Designing a minibinder for a flavin reductase-like protein from Acidilobus

The site on this target, a flavin reductase-like FMN-binding protein from Acidilobus, posed a problem of mixed chemistry. Arginines and a glutamate lay among tyrosines and loops bearing leucine, glycine and proline. Charged groups are costly to pull out of water, so a binder had to cover the nonpolar surface while leaving those charges either solvated or paired.

The target sequence, possibly one domain of the protein: MYFGLLSQVQALDAGELIKQFMRSAAQQVYVVTARDLGGSYAALTVSSMTSLSISPPLILICIDRSSRSHEVLTQTPYFIVTMLSKDDEWVSRLMAEPGDALDKLRRVNYVESRYGPMLPGDRPYLVARRWAVYDGGDHSIIVGEVVDGSAPPMRCPLLYQNRAYTTVKGC

The starting 79-residue minibinder: QKHLSRKERLLDLIDIDRDDAQELLDSKPPSEEREKAFADFQDEANDLAERVRKKADDEVRGDFRDLHEIFEKFEARIQ

Here is the predicted structure of the unmutated complex.
């Protein structure tokens, strides 16, 4: 007699289901940086970056409304998305910490640019002009048009999967 | 690592924009219209830098927007 299983189904918490589902997804780790028109900075670790369109050339990021960087990122003319490598776990951890964005940027020895603060070195990056901001519930969807950048091959990307940093085979 | 004040960061950004404006000009065929656009940009950047140097650090706020707008105007004219 097989019938008690359904009587014990818990009410679905779809938010928790999303978290469980995404835990196994291997996601590229990025850092987003910006400077708004008041001279305030954003710097935070994200994995919620998506290529959106080629013509026009659009990307998007999803930013928690409770983040200290949220106001800057919704007001900035540009934001910069930098792809992290396996050697940048410490950068990812730093930029995920609560705290002042400029203080964190100083700890990585950021470089100023016309478009905003940049991580130093030869990391791949995109410069995006803010295109639109959409409501995404507890996040904002921030769309940017790519206007500059550098895309050298990334052999050993920084990935996040199963609550841990990892990379690809052969790294 | 430099711990620059807000004023010092903006003055550095003005210098960065001067360099970028020169590079952009150099990437285009010469023309009187482009040379005029560059001269106007230099004048506006110099005026902004002078105003910023006279301010207290906490008064340097809308000047970041002013710099952005100065460069956008130049960029549009030099296209």
């Amino acid at each position: 007699m097989y019938f008690g299983l359904l009587s014990q189904v818990q009410a679905l918490d779809a938010g928790e289901l999303i978290k469980q589902f995404m835990r196994s997804a291997a996601q590229q780790v990025y850092v987003v940086t910006a400077r708004d028109l008041g001279g305030s900075y954003a710097a935070l670790t994200v994995s919620s970056m998506t290529s959106l369109s080629i013509s026009p050339p659009l990307i998007l990021i999803c930013i928690d409304r409770s983040s200290r960087s949220h106001e800057v990122l919704t007001q900035t003319p540009y934001f910069i998305v930098t792809m992290l490598s396996k050697d940048d776990e410490w950068v990812s951890r730093l930029m995920a910490e609560p705290g002042d964005a400029l203080d964190k940027l100083r700890r990585v020895n950021y470089v100023e640019s016309r478009y905003g603060p940049m991580l130093p070195g030869d990391r791949p990056y995109l410069v995006a002009r803010r295109w639109a901001v959409y409501d995404g519930g507890d996040h904002s969807i921030i769309v940017g048009e790519v206007v500059d950048g550098s895309a050298p091959p990334m052999r050993c990307p920084l990935l996040y999967q199963n609550r841990a940093y990892t990379t690809v085979k052969g790294c | 690592q430099k711990h620059l004040s807000r004023k010092e960061r903006l003055l550095d950004l003005i210098d960065i924009d001067r360099d970028d404006a020169q590079e952009l000009l150099d990437s285009k065929p010469p023309s009187e219209e482009r040379e005029k656009a560059f001269a106007d940009f230099q004048d506006e950047a110099n005026d902004l830098a002078e105003r910023v140097r006279k301010k207290a650090d906490d008064e340097v706020r809308g000047d970041f927007r002013d710099l952005h707008e100065i460069f956008e105007k130049f960029e549009a004219r030099i296209q």

Every structure and binding outcome here came from computation, not from experiment.

The starting binder met the target with its N-terminal loop and its first and third helices. Each design was compared with the parent, meaning the best design up to that point.

Design 1. The changes were His3Asn/Arg65Leu. His3, in the binder's opening loop, had rested against target Arg106, while Arg65 in helix 3 had touched target Leu37 and shared a backbone hydrogen bond with it. In the model, the pair rendered the binder less sticky, and the parent was kept. Asn3 added a hydrogen bond to target Arg106 and Leu65 preserved both interactions with target Leu37, so the contacts did not explain the loss.

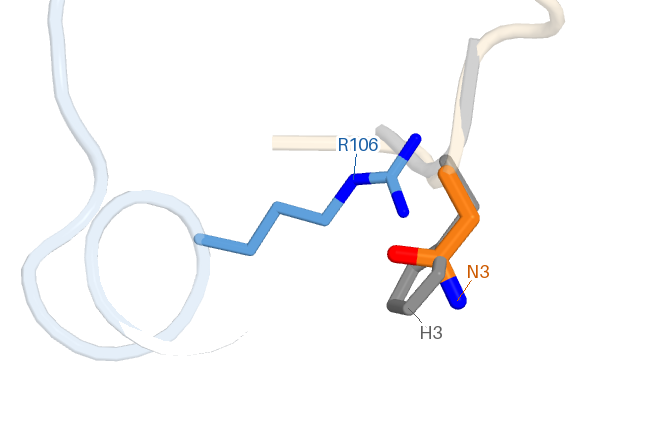
Binder change His3Asn beside target Arg106, with the old side chain gray, the new one orange and the target residue blue. Throughout, dashed lines are the polar contacts of just the one model drawn; the text goes by what most predictions agree on, which may be fewer bonds.

Design 2. His3Asn/His68Phe replaced the binder histidine beside target Arg106 and another, in helix 3, that had lain against target Leu37 and Pro77. The changes were expected to leave affinity about the same and were not carried forward. Asn3 still touched target Arg106, and Phe68 reached target Tyr78 as well as the old partners. A wider set of contacts was not in itself an advantage.

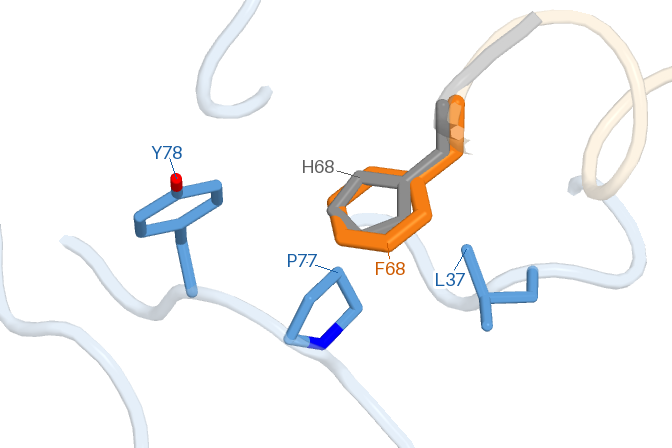
His68Phe with target Leu37, Pro77 and Tyr78.

Design 3. Gln1Asp/Leu13His altered the binder's first residue, which had grazed target Asn109, and a helix 1 leucine that had leaned on target Arg35 and Glu112. Predicted binding worsened greatly, and the parent stayed. The binder could no longer be placed reliably on the target. A polar ring may have been a poor substitute for leucine against the carbon stems of those charged residues, although the aspartate could also have contributed.

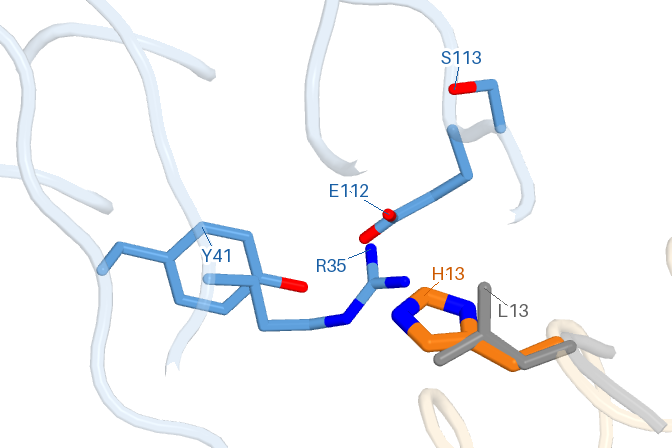
Leu13His with target Arg35, Tyr41, Glu112 and Ser113.

Design 4. Arg61Gln/Arg65Trp replaced two arginines in the binder's helix 3. Arg61 had only brushed target Leu37 and Gly38, whereas Arg65 had been hydrogen-bonded to Leu37 and nestled against it. The pair was predicted to strongly disfavor complex formation and was dropped. Gln61 made no lasting contact, and Trp65 kept the old interactions. So small a shift in contacts hardly explained the result, leaving lost positive charge and tryptophan's bulk as possible causes.

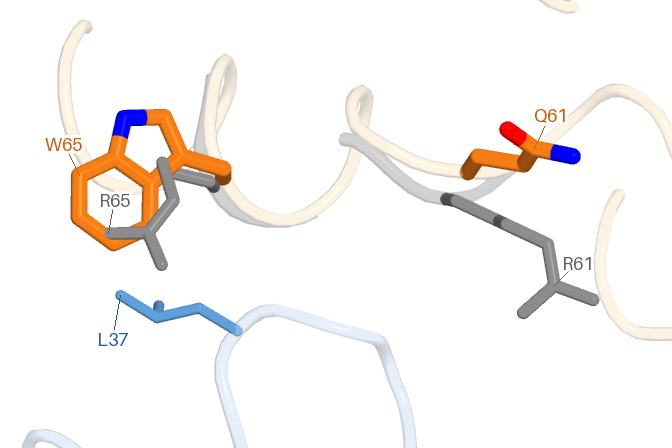
Arg61Gln/Arg65Trp beside target Leu37.

Design 5. Leu13Trp/His68Tyr put larger aromatic side chains where binder Leu13 had met target Arg35 and Glu112, and binder His68 had met target Leu37 and Pro77. The computed binding call was a large loss, so the parent remained. No dependable bound arrangement emerged. Tryptophan may have been too big for the space leucine had filled, but its effect could not be separated from the tyrosine's.

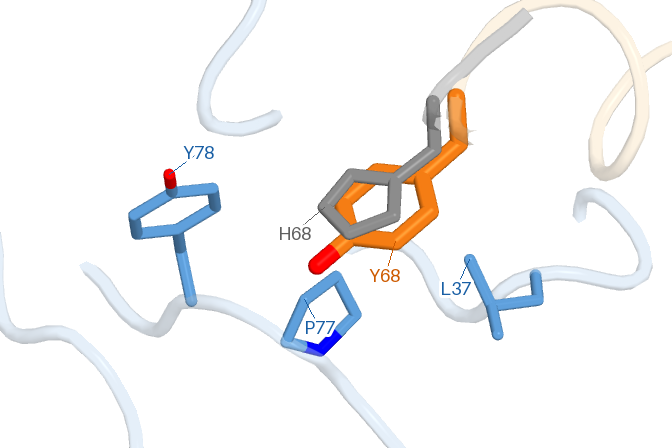
His68Tyr with target Leu37, Pro77 and Tyr78.

Design 6. Both changes in Arg9Asp/Leu13Met fell in helix 1. Binder Arg9 had lain against target Tyr41 and hydrogen-bonded to it, close to the like charge of target Arg106, and Leu13 had touched target Arg35 and Glu112. The modelled binder became far less sticky and was set aside. Its position on the target was uncertain. Although an acid might seem a good neighbor for Arg106, aspartate was probably too short to replace arginine against Tyr41, and the flexible methionine may have added a cost.

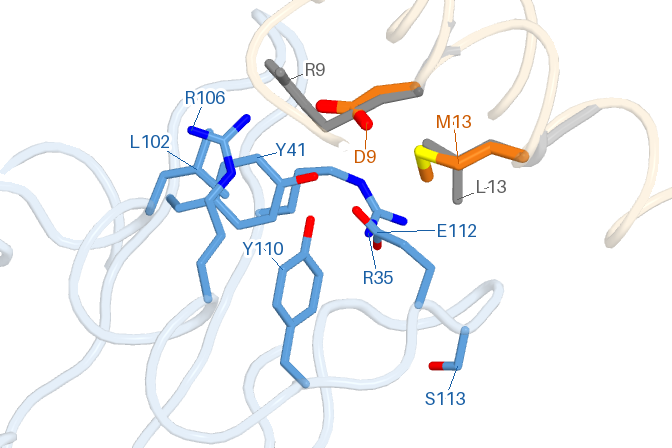
Arg9Asp/Leu13Met laid onto the parent's pose, with target residues including Arg35, Tyr41, Arg106 and Glu112.

Design 7. Leu13Ile/His68Phe changed the binder leucine facing target Arg35 and Glu112 and the histidine facing target Leu37 and Pro77. The pair was expected to raise affinity, and this design became the parent. Both new residues kept the old partners, and binder Gln1 gained a backbone hydrogen bond to target Asn109. Isoleucine may have fitted more snugly, while phenylalanine offered a nonpolar face to a nonpolar patch. His68Phe had brought no gain in design 2, which pointed toward Ile13 or the combination without isolating either.

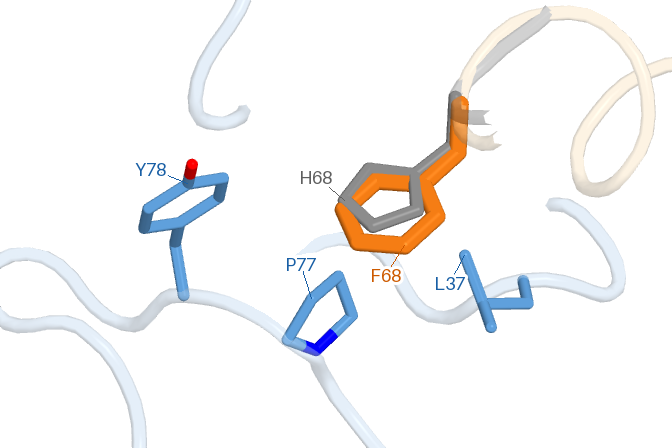
His68Phe beside target Leu37, Pro77 and Tyr78.

Design 8. Next came Gln1Asp/Phe68Ile. In the new parent, Gln1 had hydrogen-bonded to target Asn109 and the backbone of target Tyr110, and Phe68 had covered target Leu37 and Pro77. Computed binding worsened, and the parent was retained. Asp1 had no stable contact, and Ile68 only skimmed its partners, plausibly because it lacked the ring's reach. Binder Asp20 also lost contact with target Arg114. A new hydrogen bond from binder Glu72 to target Tyr78 apparently did not compensate.

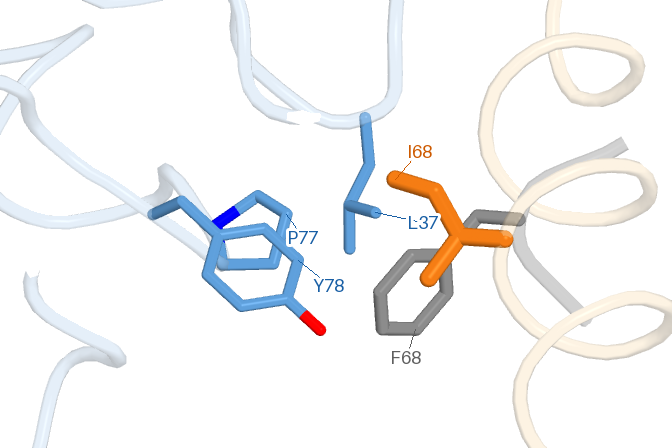
Phe68Ile with target Leu37, Pro77 and Tyr78.

Design 9. His3Asn/Arg51Lys combined the loop change beside target Arg106 with a swap in the binder's helix 2, where Arg51 had made no regular target contact. The pair likely left complex formation about unaffected and was not adopted. Asn3 stayed against target Arg106, and Lys51 remained outside the interface. Binder Gln1 lost its backbone hydrogen bond to target Asn109, suggesting that this bond mattered little.

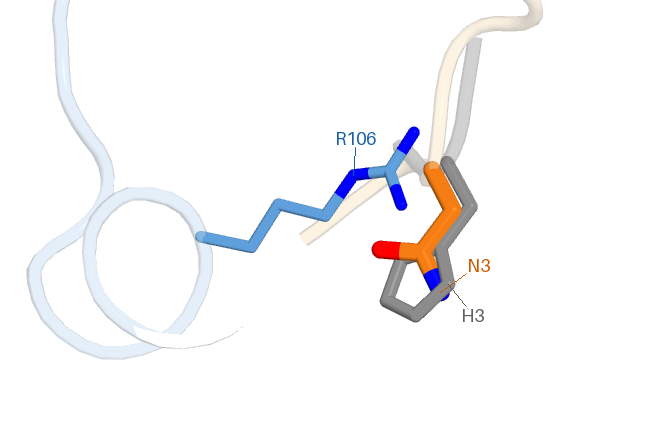
His3Asn next to target Arg106.

Design 10. His3Asn/Asp12Leu joined the same change near target Arg106 to one in helix 1, where binder Asp12 had lacked a consistent partner. The predicted binding call was a gain, and this design became the parent. Leu12 now lay against target Glu112, Asn3 kept its contact, and Gln1 again lost its bond to target Asn109. Leucine plausibly covered the glutamate's carbon stem while removing a nearby negative charge. Since His3Asn had accompanied no earlier gain, Leu12 was the likelier cause, though it was never tested alone.

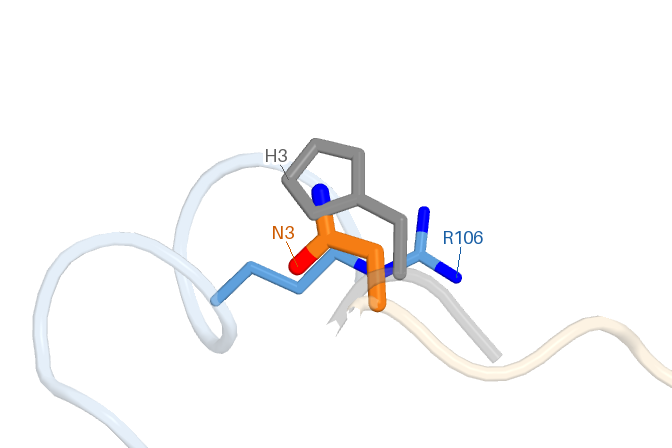
His3Asn with target Arg106.

Design 11. Glu50Arg/Phe71Tyr reversed a charge in the binder's helix 2, outside the interface, and added a hydroxyl to the helix 3 ring that had rested on target Arg114. The modelled binder was hardly more or less sticky, so the parent stood. Arg50 found no steady partner, and Tyr71 kept the contact with target Arg114. Either aromatic ring could presumably lie against that arginine.

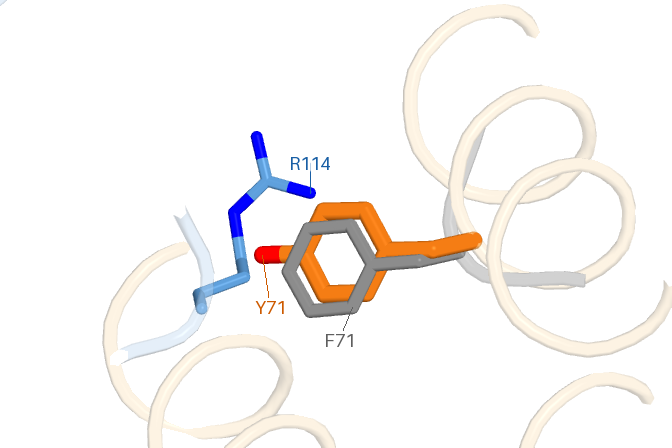
Phe71Tyr beside target Arg114.

Design 12. Phe64Trp/Arg65Leu changed neighbors in the binder's helix 3. Phe64 had lain across target Arg35, Gly38 and Gly39, and Arg65 had held target Leu37. The pair was expected to lower affinity and was discarded. Trp64 added target Leu37 to the old partners, and Leu65 retained its contact and backbone hydrogen bond, so the contacts gave no clear reason. Arg65Leu had also featured in the loss in design 1, which suggested some value in the arginine side chain.

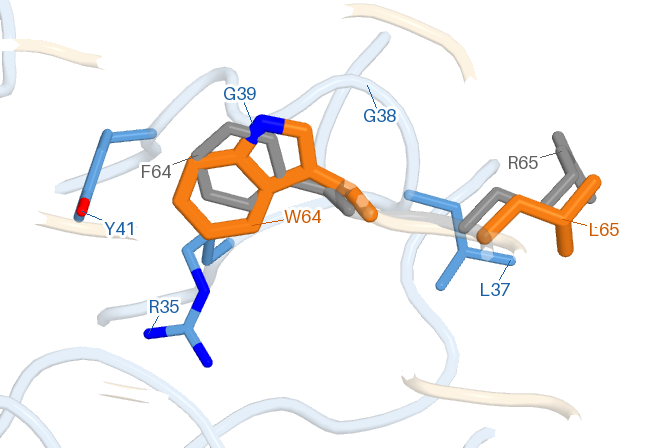
Phe64Trp/Arg65Leu with target Arg35, Leu37, Gly38, Gly39 and Tyr41.

Design 13. Pro29Glu/Phe71Tyr replaced a binder loop proline that had no settled target contact, along with the ring beside target Arg114. Predicted binding roughly held, and the parent was unchanged. Glu29 did not engage the target, while Tyr71 again lay against target Arg114, where the hydroxyl seemed to add little.

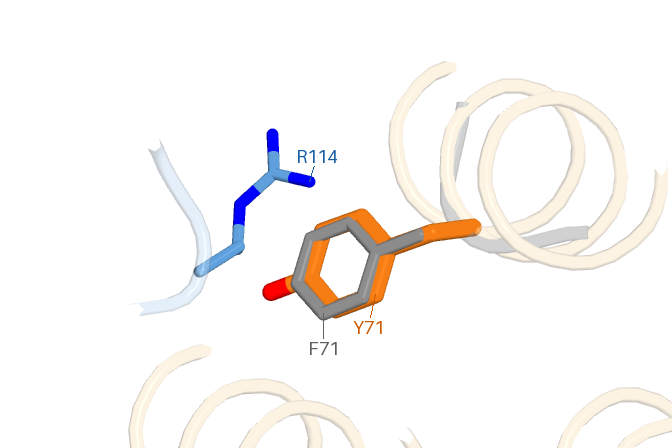
Phe71Tyr with target Arg114.

Design 14. Gln22Arg/Ala76Glu introduced charges into the binder's helices 1 and 3, at positions that had made no sustained contact with the target. The changes likely left complex formation much as before and were not kept. Neither new side chain found a target partner, and both probably remained in water.

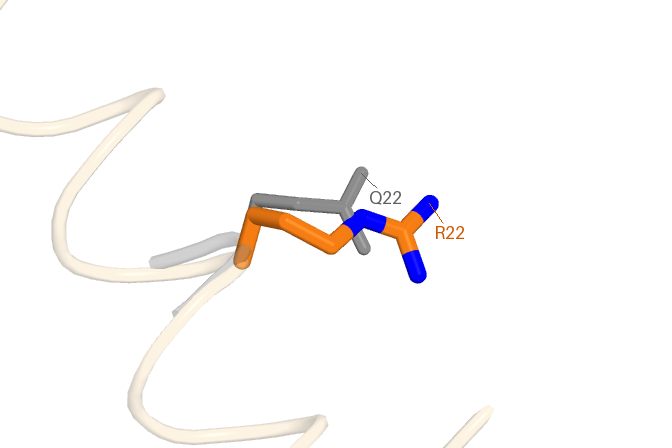
Gln22Arg, with no target residue near enough to be drawn.

Design 15. Asn3Glu/Ile16Tyr changed the binder loop residue beside target Arg106 and a helix 1 isoleucine that had sat against target Glu112 and Ser113. The computed binding call was a large loss, and the parent stayed. Glu3 formed a salt bridge with target Arg106, but Tyr16 touched only target Glu112, and binder Leu12 lost its contact there. The long ring may have disturbed the seating of helix 1 by more than a salt bridge could repay, though the two changes were not separated.

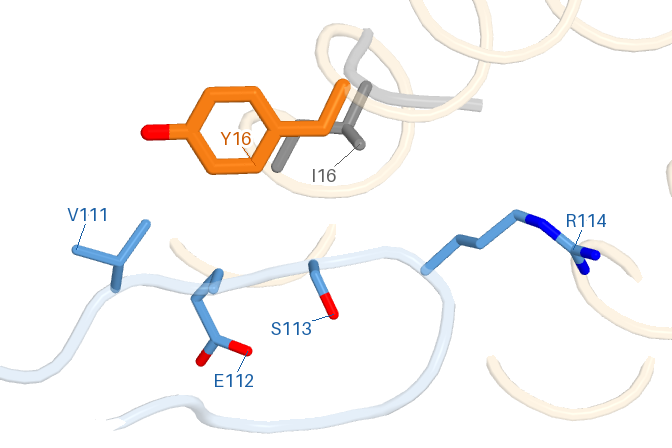
Ile16Tyr with target Val111, Glu112, Ser113 and Arg114.

Design 16. Phe71Tyr/Ala76Glu combined two changes in the binder's helix 3, where Phe71 had touched target Arg114 and Ala76 had lain outside the interface. In the model they rendered the binder about as sticky as the parent, which was kept. Tyr71 maintained the arginine contact and Glu76 gained no lasting one, consistent with both positions tolerating these substitutions.

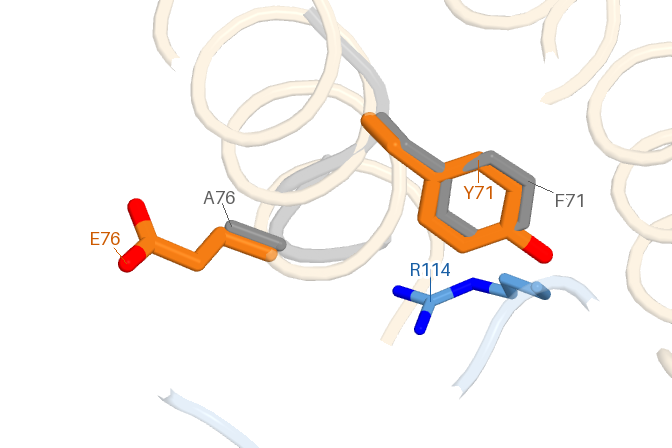
Phe71Tyr/Ala76Glu with target Arg114.

Design 17. Phe64Leu/Arg65Trp replaced the binder ring that had spanned target Arg35, Gly38 and Gly39 and the arginine that had held target Leu37. The pair was expected to lower affinity sharply and was not carried forward. Leu64 touched target Arg35 and Leu37 but neither glycine, and Trp65 met Leu37 without the backbone hydrogen bond. Glycines expose flat backbone that a ring may cover better than leucine can, although Arg65Trp, also present in the large loss in design 4, could have shared the blame.

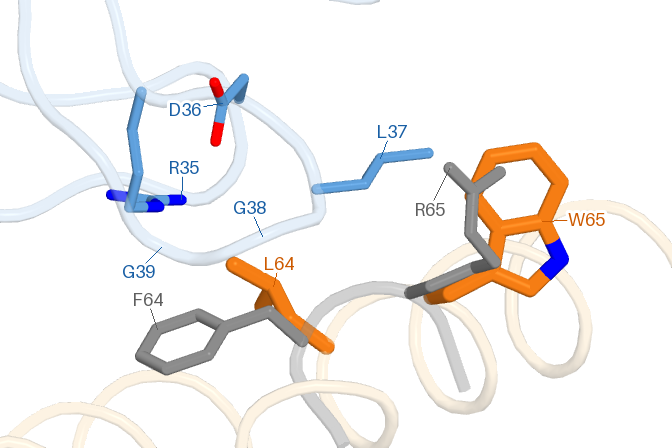
Phe64Leu/Arg65Trp with target Arg35, Asp36, Leu37, Gly38 and Gly39.

Design 10 was the best overall. It carried His3Asn/Asp12Leu/Leu13Ile/His68Phe, had a confidently modelled interface, and was predicted to bind better than the starting binder.

Its sequence: QKNLSRKERLLLIIDIDRDDAQELLDSKPPSEEREKAFADFQDEANDLAERVRKKADDEVRGDFRDLFEIFEKFEARIQ

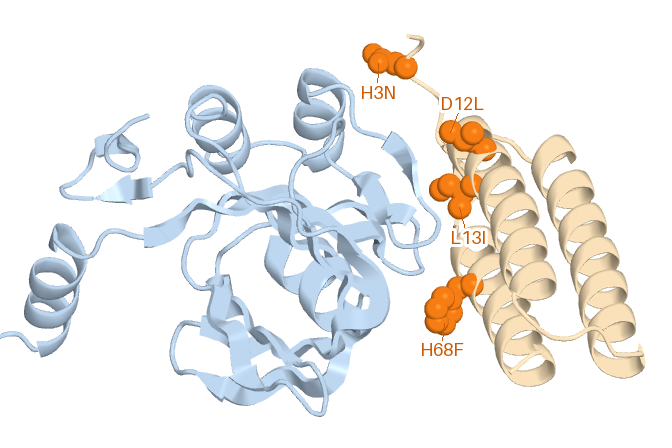
The whole final complex, with the target pale blue, the binder pale orange and side chains that differ from the start as orange spheres.

For this target, the predictions favored medium-sized aliphatic side chains along the binder's helix 1, with Leu12, Ile13 and Ile16 together covering target Arg35, Glu112 and Ser113. On helix 3 they favored phenylalanine at 64 over the target's glycines, arginine at 65 beside target Leu37, and a ring at 68 against target Leu37 and Pro77. Phenylalanine and tyrosine served about equally at binder position 71. Polar contacts completed the modelled interface: the backbone of binder Leu4 bonded to target Arg106, binder Arg6 to the backbone of target Gly38, and binder Arg9 to target Tyr41. Binder Asp17, Asp20 and Glu75 gathered around target Arg114, the last two forming salt bridges. Of these polar contacts, only Arg9's position was varied.

The predictions argued against bulky or polar rings at binder position 13, tyrosine at 16, aspartate at 9, aliphatic replacements for the rings at 64 and 68, and leucine or tryptophan at 65, although each warning rested on paired changes. Changes outside the interface brought no evident benefit. Overall, the predictions favored side chains of fitting size and shape, and an extra hydrogen bond or salt bridge was no guarantee of a better design.